The target is 6-carboxy-5,6,7,8-tetrahydropterin synthase from Pseudomonadota.

Target sequence: MQFTVHQRFFFDAAHTLQREVEAAGSRRIHGHTYHAEISVAGPRDPETGMVIDLGHLRTRCAALREQLDHHLLDEVPGLGPATLENLCVFIATALADLRPAPSRVRVWREGVGDGCVLDL

Starting minibinder: NRIRRIIEFLLRLIRIIRRRRGLRKVYIDFDNEDGRYMFFVYFESDDGDVGYLLFIRISDDKISIRLKPLRR

In silico complex, binder last:
Amino acid sequence: MQFTVHQRFFFDAAHTLQREVEAAGSRRIHGHTYHAEISVAGPRDPETGMVIDLGHLRTRCAALREQLDHHLLDEVPGLGPATLENLCVFIATALADLRPAPSRVRVWREGVGDGCVLDL
Amino acid sequence: NRIRRIIEFLLRLIRIIRRRRGLRKVYIDFDNEDGRYMFFVYFESDDGDVGYLLFIRISDDKISIRLKPLRR
């Protein structure tokens, strides 16, 4: 018997855009609300009844959120370009030590209407 | 009117930060999601060497503010 449990959070972050059509040296800041969902799949532990302790997952997600919320993503170490794909990878990497490890990371921008799923 | 009060608050905060930091260039981006307003305000010196990014999140009962200095 397999279950999938999840934790969601959101963060507000910005990133820079450099465009040739604008004057040289011009800088644009673009900000979004990002939503993240971290899924963990597996059987429940017969002793605890849990796939993973969701309280622990929540705490780990809160610490990760603090690295992203109210930040310029350009300056977040290890993220690279501020794409949805890179955010998924960054989040998955930050939580890779969990046991069971995340099975899926989804990041999306509700106001834009786009998103990315990383299956692990 | 709630939107008007939000705008007035933002303009006062921007004016204070701009005056205290001696910054002339201001760029604003805005997002809204189900009654939550997010403002992203970028301040920059004339030569672009110094900048600040101001994040403001306004919801029903909470205002969250962070000012982050940027270099180069």

All structures and outcomes here are computed predictions, not laboratory measurements.

## Step 1: Position 42

Problem: Binder Tyr42 hydrogen-bonds to target Arg27 and lies against Arg27 and Ile29. What does Y42L do?

Solution: Predicted affinity rises, and this becomes the working design. Leu42 rests against target Arg28, while binder Arg71 gains contact with target Glu75. The tyrosine's hydrogen bond appears dispensable.

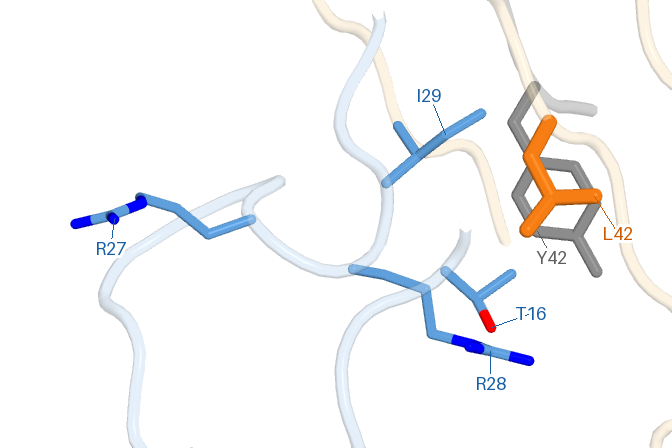
Y42L near target Arg27, Arg28 and Ile29, with the old side chain gray, the new one orange and target residues blue. Dashes in these pictures mark polar contacts in a single prediction; a bond that most other predictions lack is treated as absent in the text.

## Step 2: Position 29

Problem: Binder Asp29 hydrogen-bonds to the backbone of target Gly31. How does D29L fare?

Solution: Predicted binding is greatly reduced, with no reliable docking, so Asp29 stays. Leucine's side chain cannot hydrogen-bond, which may contribute.

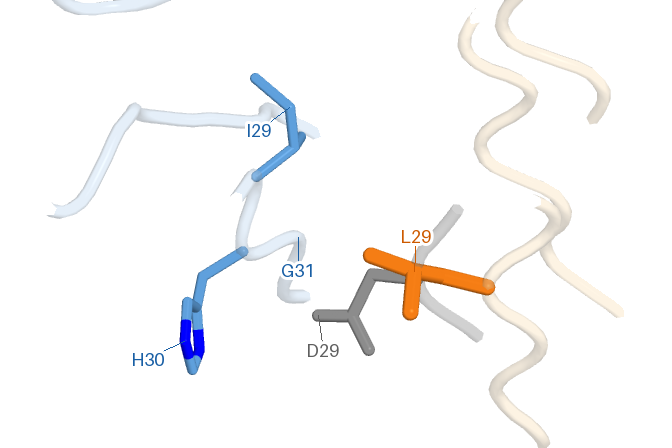
D29L beside target Ile29, His30 and Gly31.

## Step 3: Positions 28 and 31

Problem: Binder Ile28 has no regular target contact, and Asp31 only grazes target Gly31, His32 and Thr33. What follows from I28E+D31T?

Solution: Predicted affinity falls sharply, the model cannot place the binder convincingly, and both are dropped. Such sparse contacts don't explain the loss.

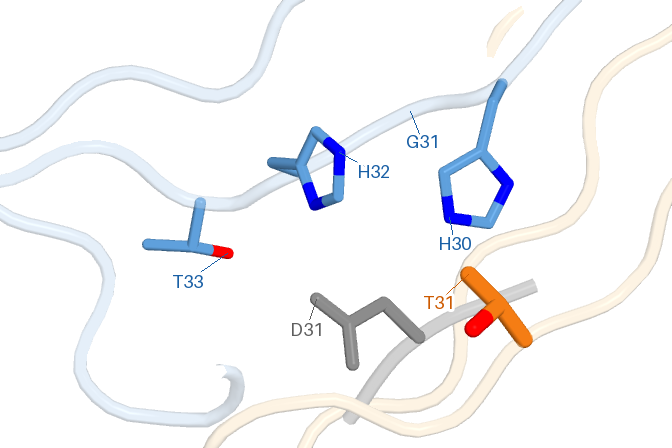
D31T near target Gly31, His32 and Thr33.

## Step 4: Positions 33 and 36

Problem: Binder Glu33 hydrogen-bonds to target His35 near the like-charged Glu110. Binder Arg36 touches target Phe10 and salt-bridges to Asp12. What about E33R+R36F?

Solution: Predicted binding is essentially unchanged, and neither is kept. Arg33 meets target Gly111, and Phe36 just brushes Thr33. Relief of charge repulsion may offset the lost bonds.

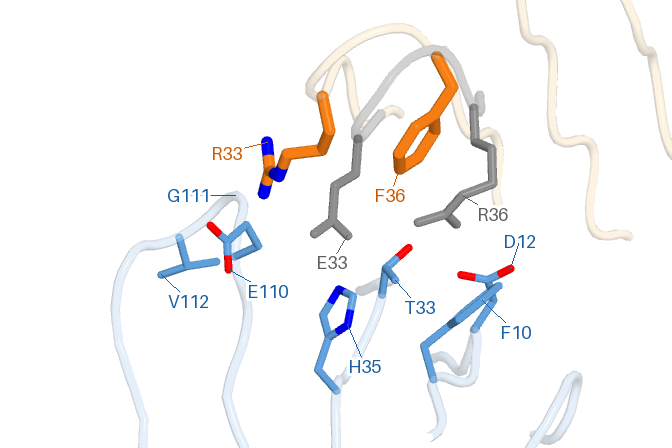
E33R+R36F with target Phe10, Asp12, His35, Glu110 and Gly111.

## Step 5: Positions 31 and 40

Problem: Binder Asp31 skims the target, while Phe40 covers target Asp12, Ala13, Ala14 and Gly31. What does D31N+F40Y bring?

Solution: The variant is expected to be a stronger binder, and both carry forward. Asn31 hydrogen-bonds to the target backbone at Gly31, and Tyr40 at His32, while the ring keeps most of its packing. Either bond could help.

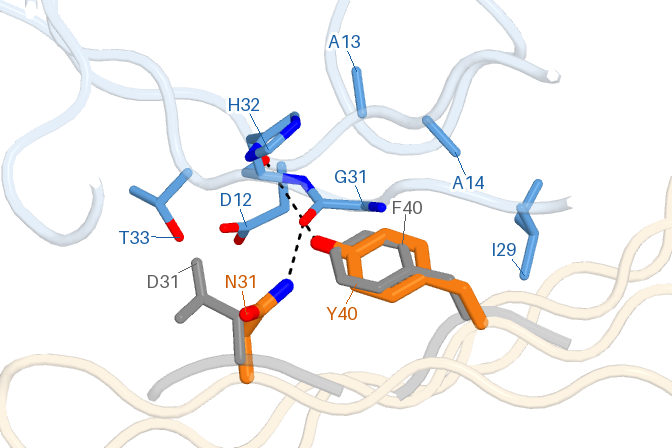
D31N+F40Y near target Ala13, Ala14, Gly31 and His32.

## Step 6: Position 55

Problem: Binder Phe55 sits against target Ala14, His70 and His71. How does F55H compare?

Solution: Predicted affinity holds about level, and Phe55 remains. His55 touches only target His70 but hydrogen-bonds to it, perhaps making up for the lost packing.

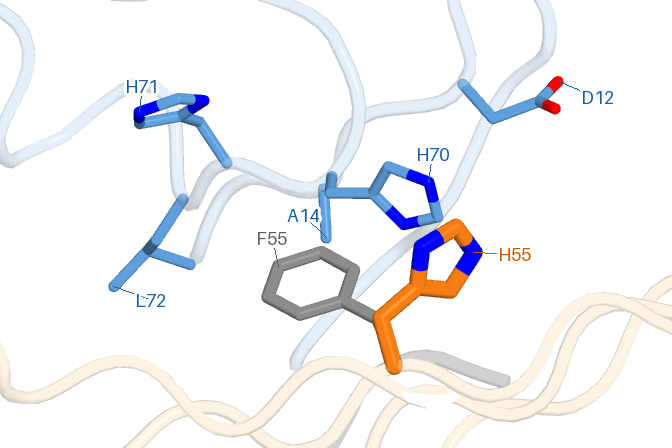
F55H beside target Ala14, His70 and His71.

## Step 7: Position 40

Problem: Binder Tyr40 covers target Ala13, Ala14 and Gly31 and bonds to the His32 backbone. What happens with Y40K?

Solution: Predicted binding is severely reduced and the placement becomes uncertain, so Tyr40 stays. These small target residues probably suit a flat ring better than a flexible, charged chain.

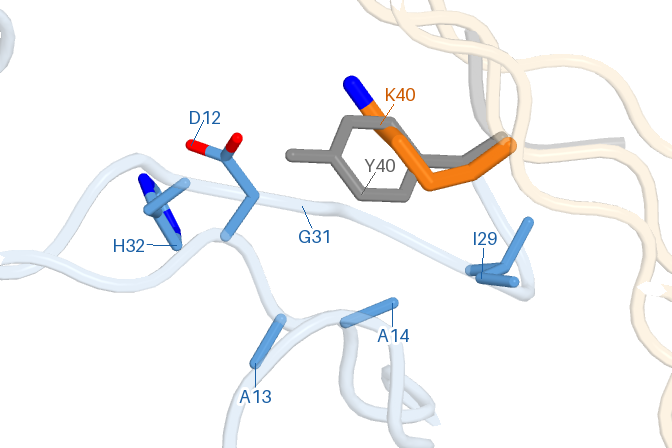
Y40K near target Ala13, Ala14, Gly31 and His32.

## Step 8: Positions 29 and 66

Problem: Binder Asp29 now salt-bridges to target Arg27 besides bonding to Gly31. Binder Arg66 hydrogen-bonds to the target backbone at Asp69 and His70. What does D29L+R66H do?

Solution: Predicted affinity falls, and the pair is discarded. Leu29 touches target Ile29 and His30, and His66 touches His70, but their polar bonds are gone. That is a plausible cost, consistent with step 2.

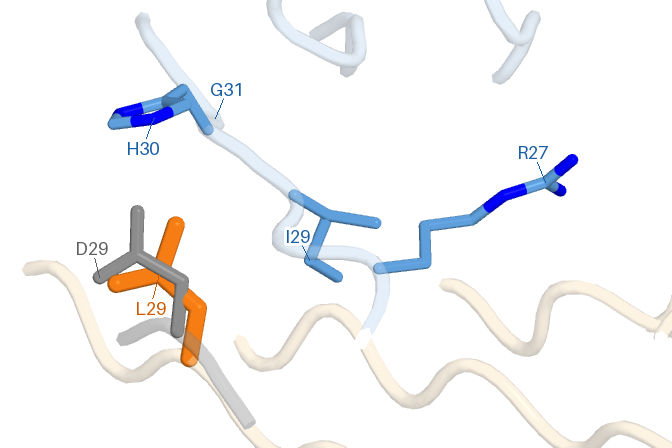
D29L among target Arg27, Ile29, His30 and Gly31.

## Step 9: Positions 27 and 38

Problem: Binder Tyr27 leans on target Arg28, and binder Met38 on target Asp12. How does Y27D+M38P fare?

Solution: A far weaker binder is expected, with no dependable arrangement on the target, and neither is kept. Proline lacks the backbone NH used in strand pairing, so it may disrupt the binder's sheet.

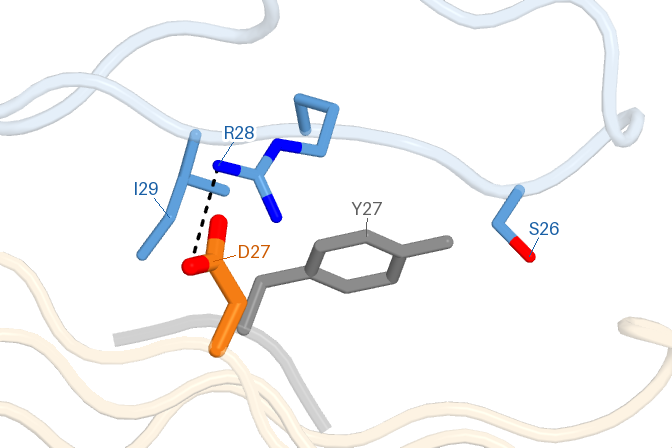
Y27D near target Ser26, Arg28 and Ile29.

## Step 10: Positions 29 and 33

Problem: Binder Asp29 bonds to target Arg27 and Gly31, and binder Glu33 to target His35. What comes of reversing both charges with D29K+E33R?

Solution: Predicted affinity falls steeply, docking is unresolved, and both are rejected. E33R was tolerated in step 4, albeit with another partner, so suspicion rests on placing lysine near target Arg27.

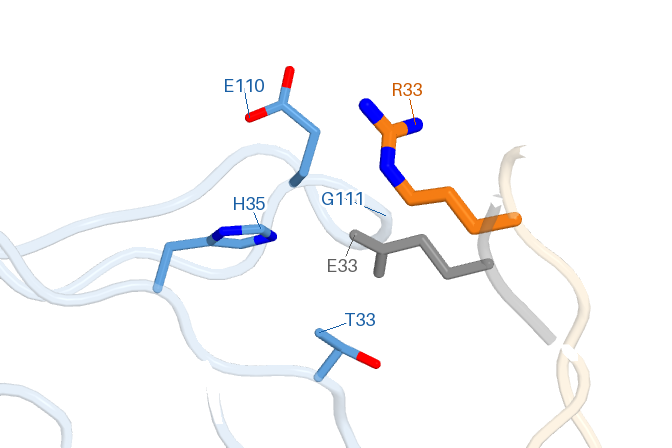
E33R near target Thr33, His35 and Glu110.

## Step 11: Position 27

Problem: Binder Tyr27 contacts target Arg28. What does Y27D do alone?

Solution: Predicted binding is about the same, so Tyr27 stays. Asp27 salt-bridges to target Arg28 and hydrogen-bonds to the Ile29 backbone, possibly an even trade for the ring. This points to M38P as the trouble in step 9.

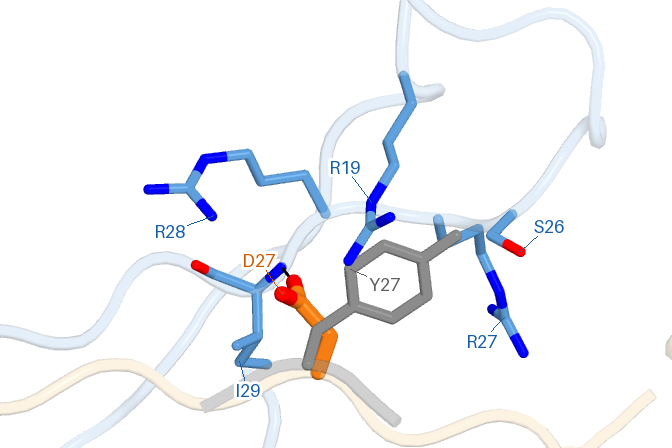
Y27D beside target Arg28 and Ile29.

## Step 12: Positions 27 and 57

Problem: Binder Tyr27 touches target Arg28. Binder Arg57 salt-bridges to target Asp12 and Asp69 and bonds to His70, but sits near Arg65. What about Y27H+R57L?

Solution: Predicted affinity hardly moves, and neither is adopted. His27 bonds to the backbone of target Arg27, while Leu57 loses regular contact. The salt bridges may be worth less than they look, given the nearby positive charge.

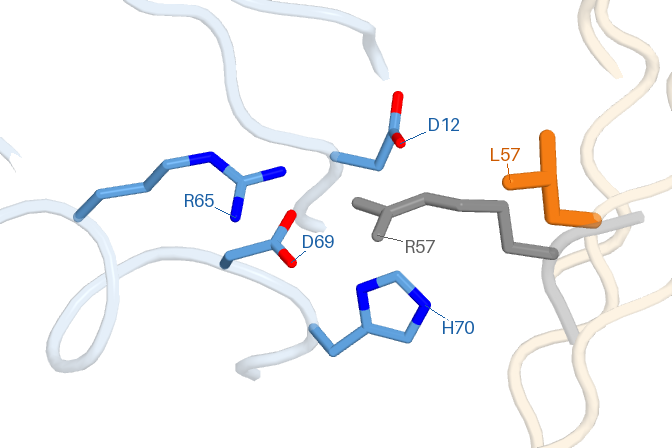
R57L with target Asp12, Arg65, Asp69 and His70.

## Step 13: Positions 48 and 53

Problem: Binder Gly48, in a loop, makes no lasting target contact, while Leu53 touches target Ile29 and Leu72. What does G48D+L53F do?

Solution: Predicted binding is greatly improved, and both join the working design. Phe53 keeps those neighbors and also reaches target Ala14 and His71, though binder Tyr40 loses its backbone bond. Asp48 stays off the interface. Fuller hydrophobic packing is the likely reason, but neither mutation is tested alone.

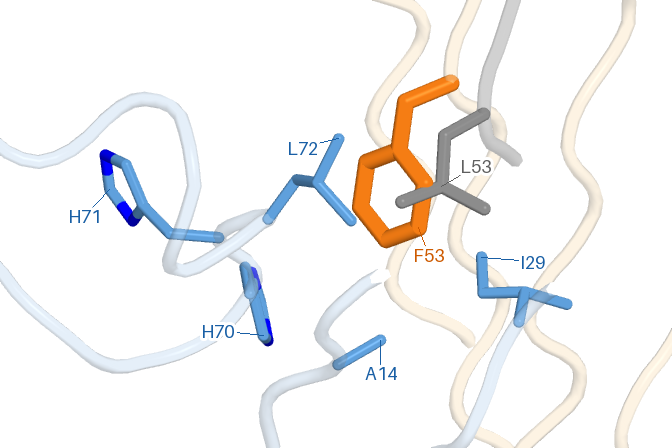
L53F among target Ala14, Ile29, His71 and Leu72.

## Step 14: Positions 44 and 70

Problem: Binder Glu44 has no consistent target partner, and Leu70 lies against target Leu72 and Glu75. How does E44N+L70V compare?

Solution: Predicted binding is effectively unchanged, and the working design stands. Asn44 also finds no partner, and Val70 keeps the same neighbors, so a smaller hydrophobic group seems sufficient there.

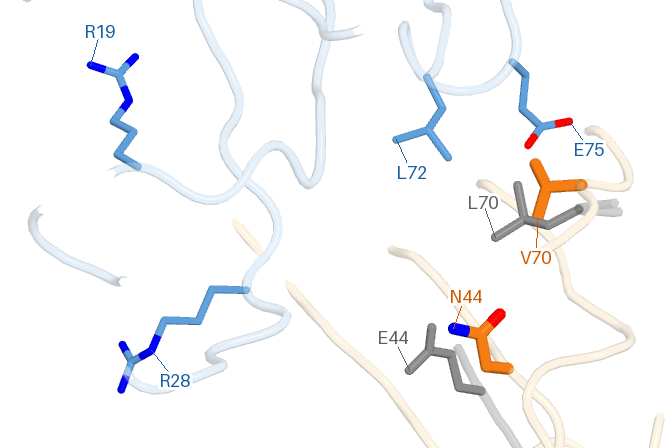
E44N+L70V with target Arg19, Arg28, Leu72 and Glu75.

## Step 15: Positions 38 and 53

Problem: Binder Met38 touches target Asp12, and Phe53 nestles among target Ala14, Ile29, His71 and Leu72. What follows from M38N+F53E?

Solution: Predicted affinity falls drastically, no trustworthy complex emerges, and both are dropped. Burying glutamate in a largely hydrophobic patch is probably costly, though M38N may contribute.

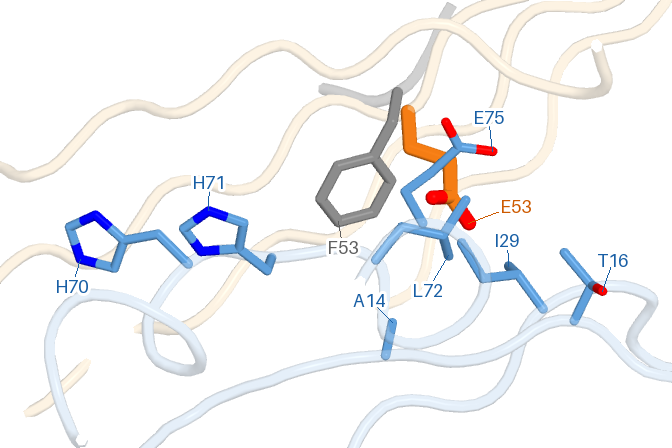
F53E, overlaid on the working design's pose, near target Ala14, Ile29, His71 and Leu72.

## Step 16: Positions 55 and 66

Problem: Binder Phe55 contacts target Asp12 and His70, and binder Arg66 hydrogen-bonds to the His70 backbone. What does F55P+R66K do?

Solution: This is expected to be a much weaker binder, and it is set aside. Pro55 touches only target His70, and Lys66 loses regular contact. Proline may distort the strand, but the lost arginine bond could also matter.

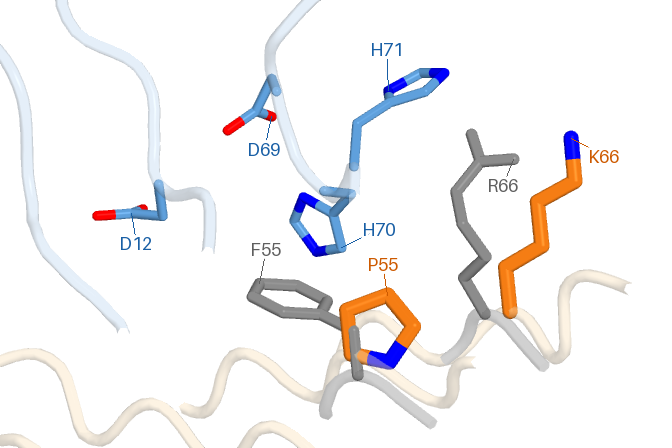
F55P+R66K near target Asp12, Asp69, His70 and His71.

## Step 17: Positions 29 and 57

Problem: Binder Asp29 bonds to the backbone of target Gly31, and binder Arg57 to target Asp12, Asp69 and His70. How does the charge-preserving D29E+R57K fare?

Solution: Predicted binding is sharply reduced, so neither is kept. Glu29 retains the Gly31 bond but leaves target Ile29, and Lys57 retains the salt bridges but leaves His70. These shifts explain little. Since leucine was tolerated at 57, aspartate's short reach at 29 may be what counts.

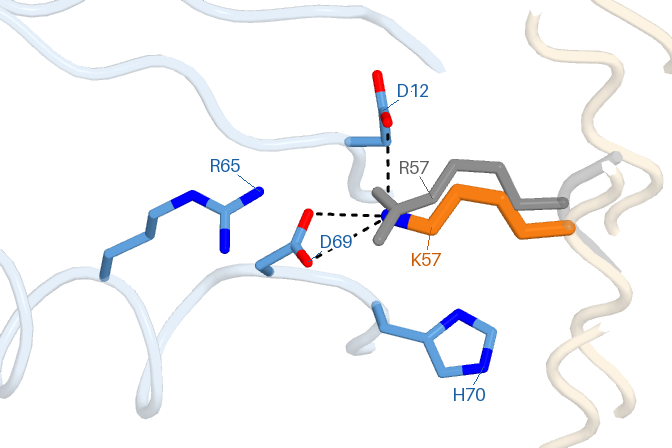
R57K with target Asp12, Arg65, Asp69 and His70.

## Step 18: Positions 40 and 53

Problem: Binder Tyr40 and Phe53 both touch target Ala14 and Ile29, with Phe53 extending to His71 and Leu72. What happens with Y40F+F53I?

Solution: Predicted affinity falls a long way, and the working design keeps Tyr40 and Phe53. Phe40 loses target Ile29, and Ile53 reaches only Ile29 and Leu72, as leucine did. Thinner packing is a likely cause, though the two effects cannot be separated.

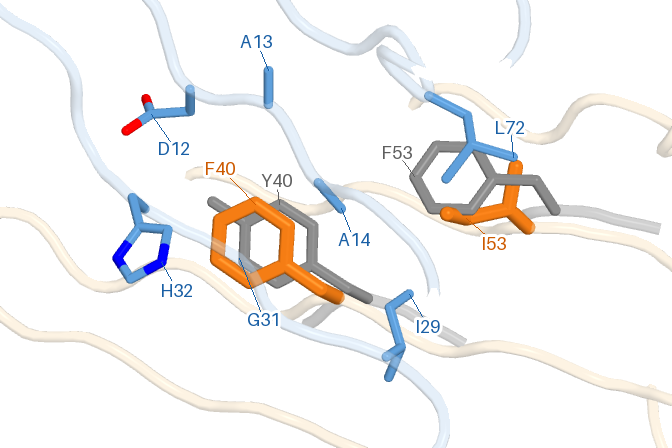
Y40F+F53I near target Ala13, Ala14, Ile29, Gly31 and Leu72.

## Step 19: Positions 27 and 56

Problem: Binder Tyr27 now rests on target Ile29, and Ile56 has no persistent target contact. What does Y27D+I56V bring?

Solution: Predicted binding is improved, and both are kept. Asp27 touches target Arg28 and Ile29 and hydrogen-bonds to the Ile29 backbone, while Val56 stays clear of the target. Y27D alone was neutral in step 11, so the gain may depend on Val56 or on the mutations from step 13.

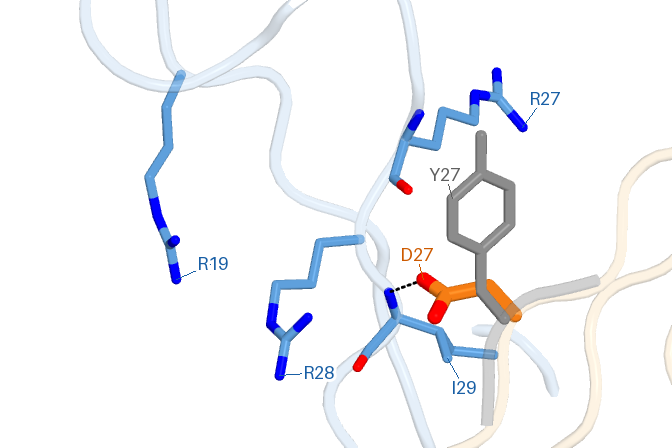
Y27D beside target Arg27, Arg28 and Ile29.

## What the target wants

The best design carries Y27D+D31N+F40Y+Y42L+G48D+L53F+I56V. Its interface is modelled with confidence, and its predicted affinity is far above the starting design's.

Final sequence: NRIRRIIEFLLRLIRIIRRRRGLRKVDIDFNNEDGRYMFYVLFESDDDDVGYFLFVRISDDKISIRLKPLRR

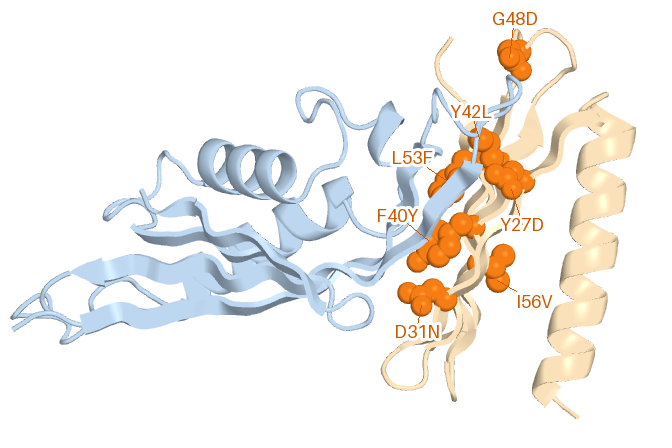
The final complex, with the target pale blue, the binder pale orange and the side chains that differ from the start as orange spheres.

The predictions favor aromatic rings at the center of the binder's sheet: Tyr40 over target Ala13, Ala14 and Gly31, and Phe53 against target Ala14, Ile29, His71 and Leu72. Beside them, binder position 55 accepts phenylalanine or histidine against target His70.

Along the target stretch from Arg27 to Gly31, they favor short polar side chains that can bond to the backbone. Binder Asp29 is the clearest case, since every variant replacing it has lower predicted affinity. Asp27 and Asn31 fit the pattern, though each helps only as part of a pair. Nearby, leucine is preferred to tyrosine at binder position 42.

Binder Arg36 and Arg57 complement target Asp12, yet each can be replaced, in the pairs tried, at little predicted cost. Arg66 against target His70 seems worth keeping, although it is never changed alone.

The predictions argue against charge at binder positions 40 and 53, a smaller side chain at 53, and proline in the contacting strands. They also counsel caution with seemingly mild swaps, and with strand residues that hardly meet the target.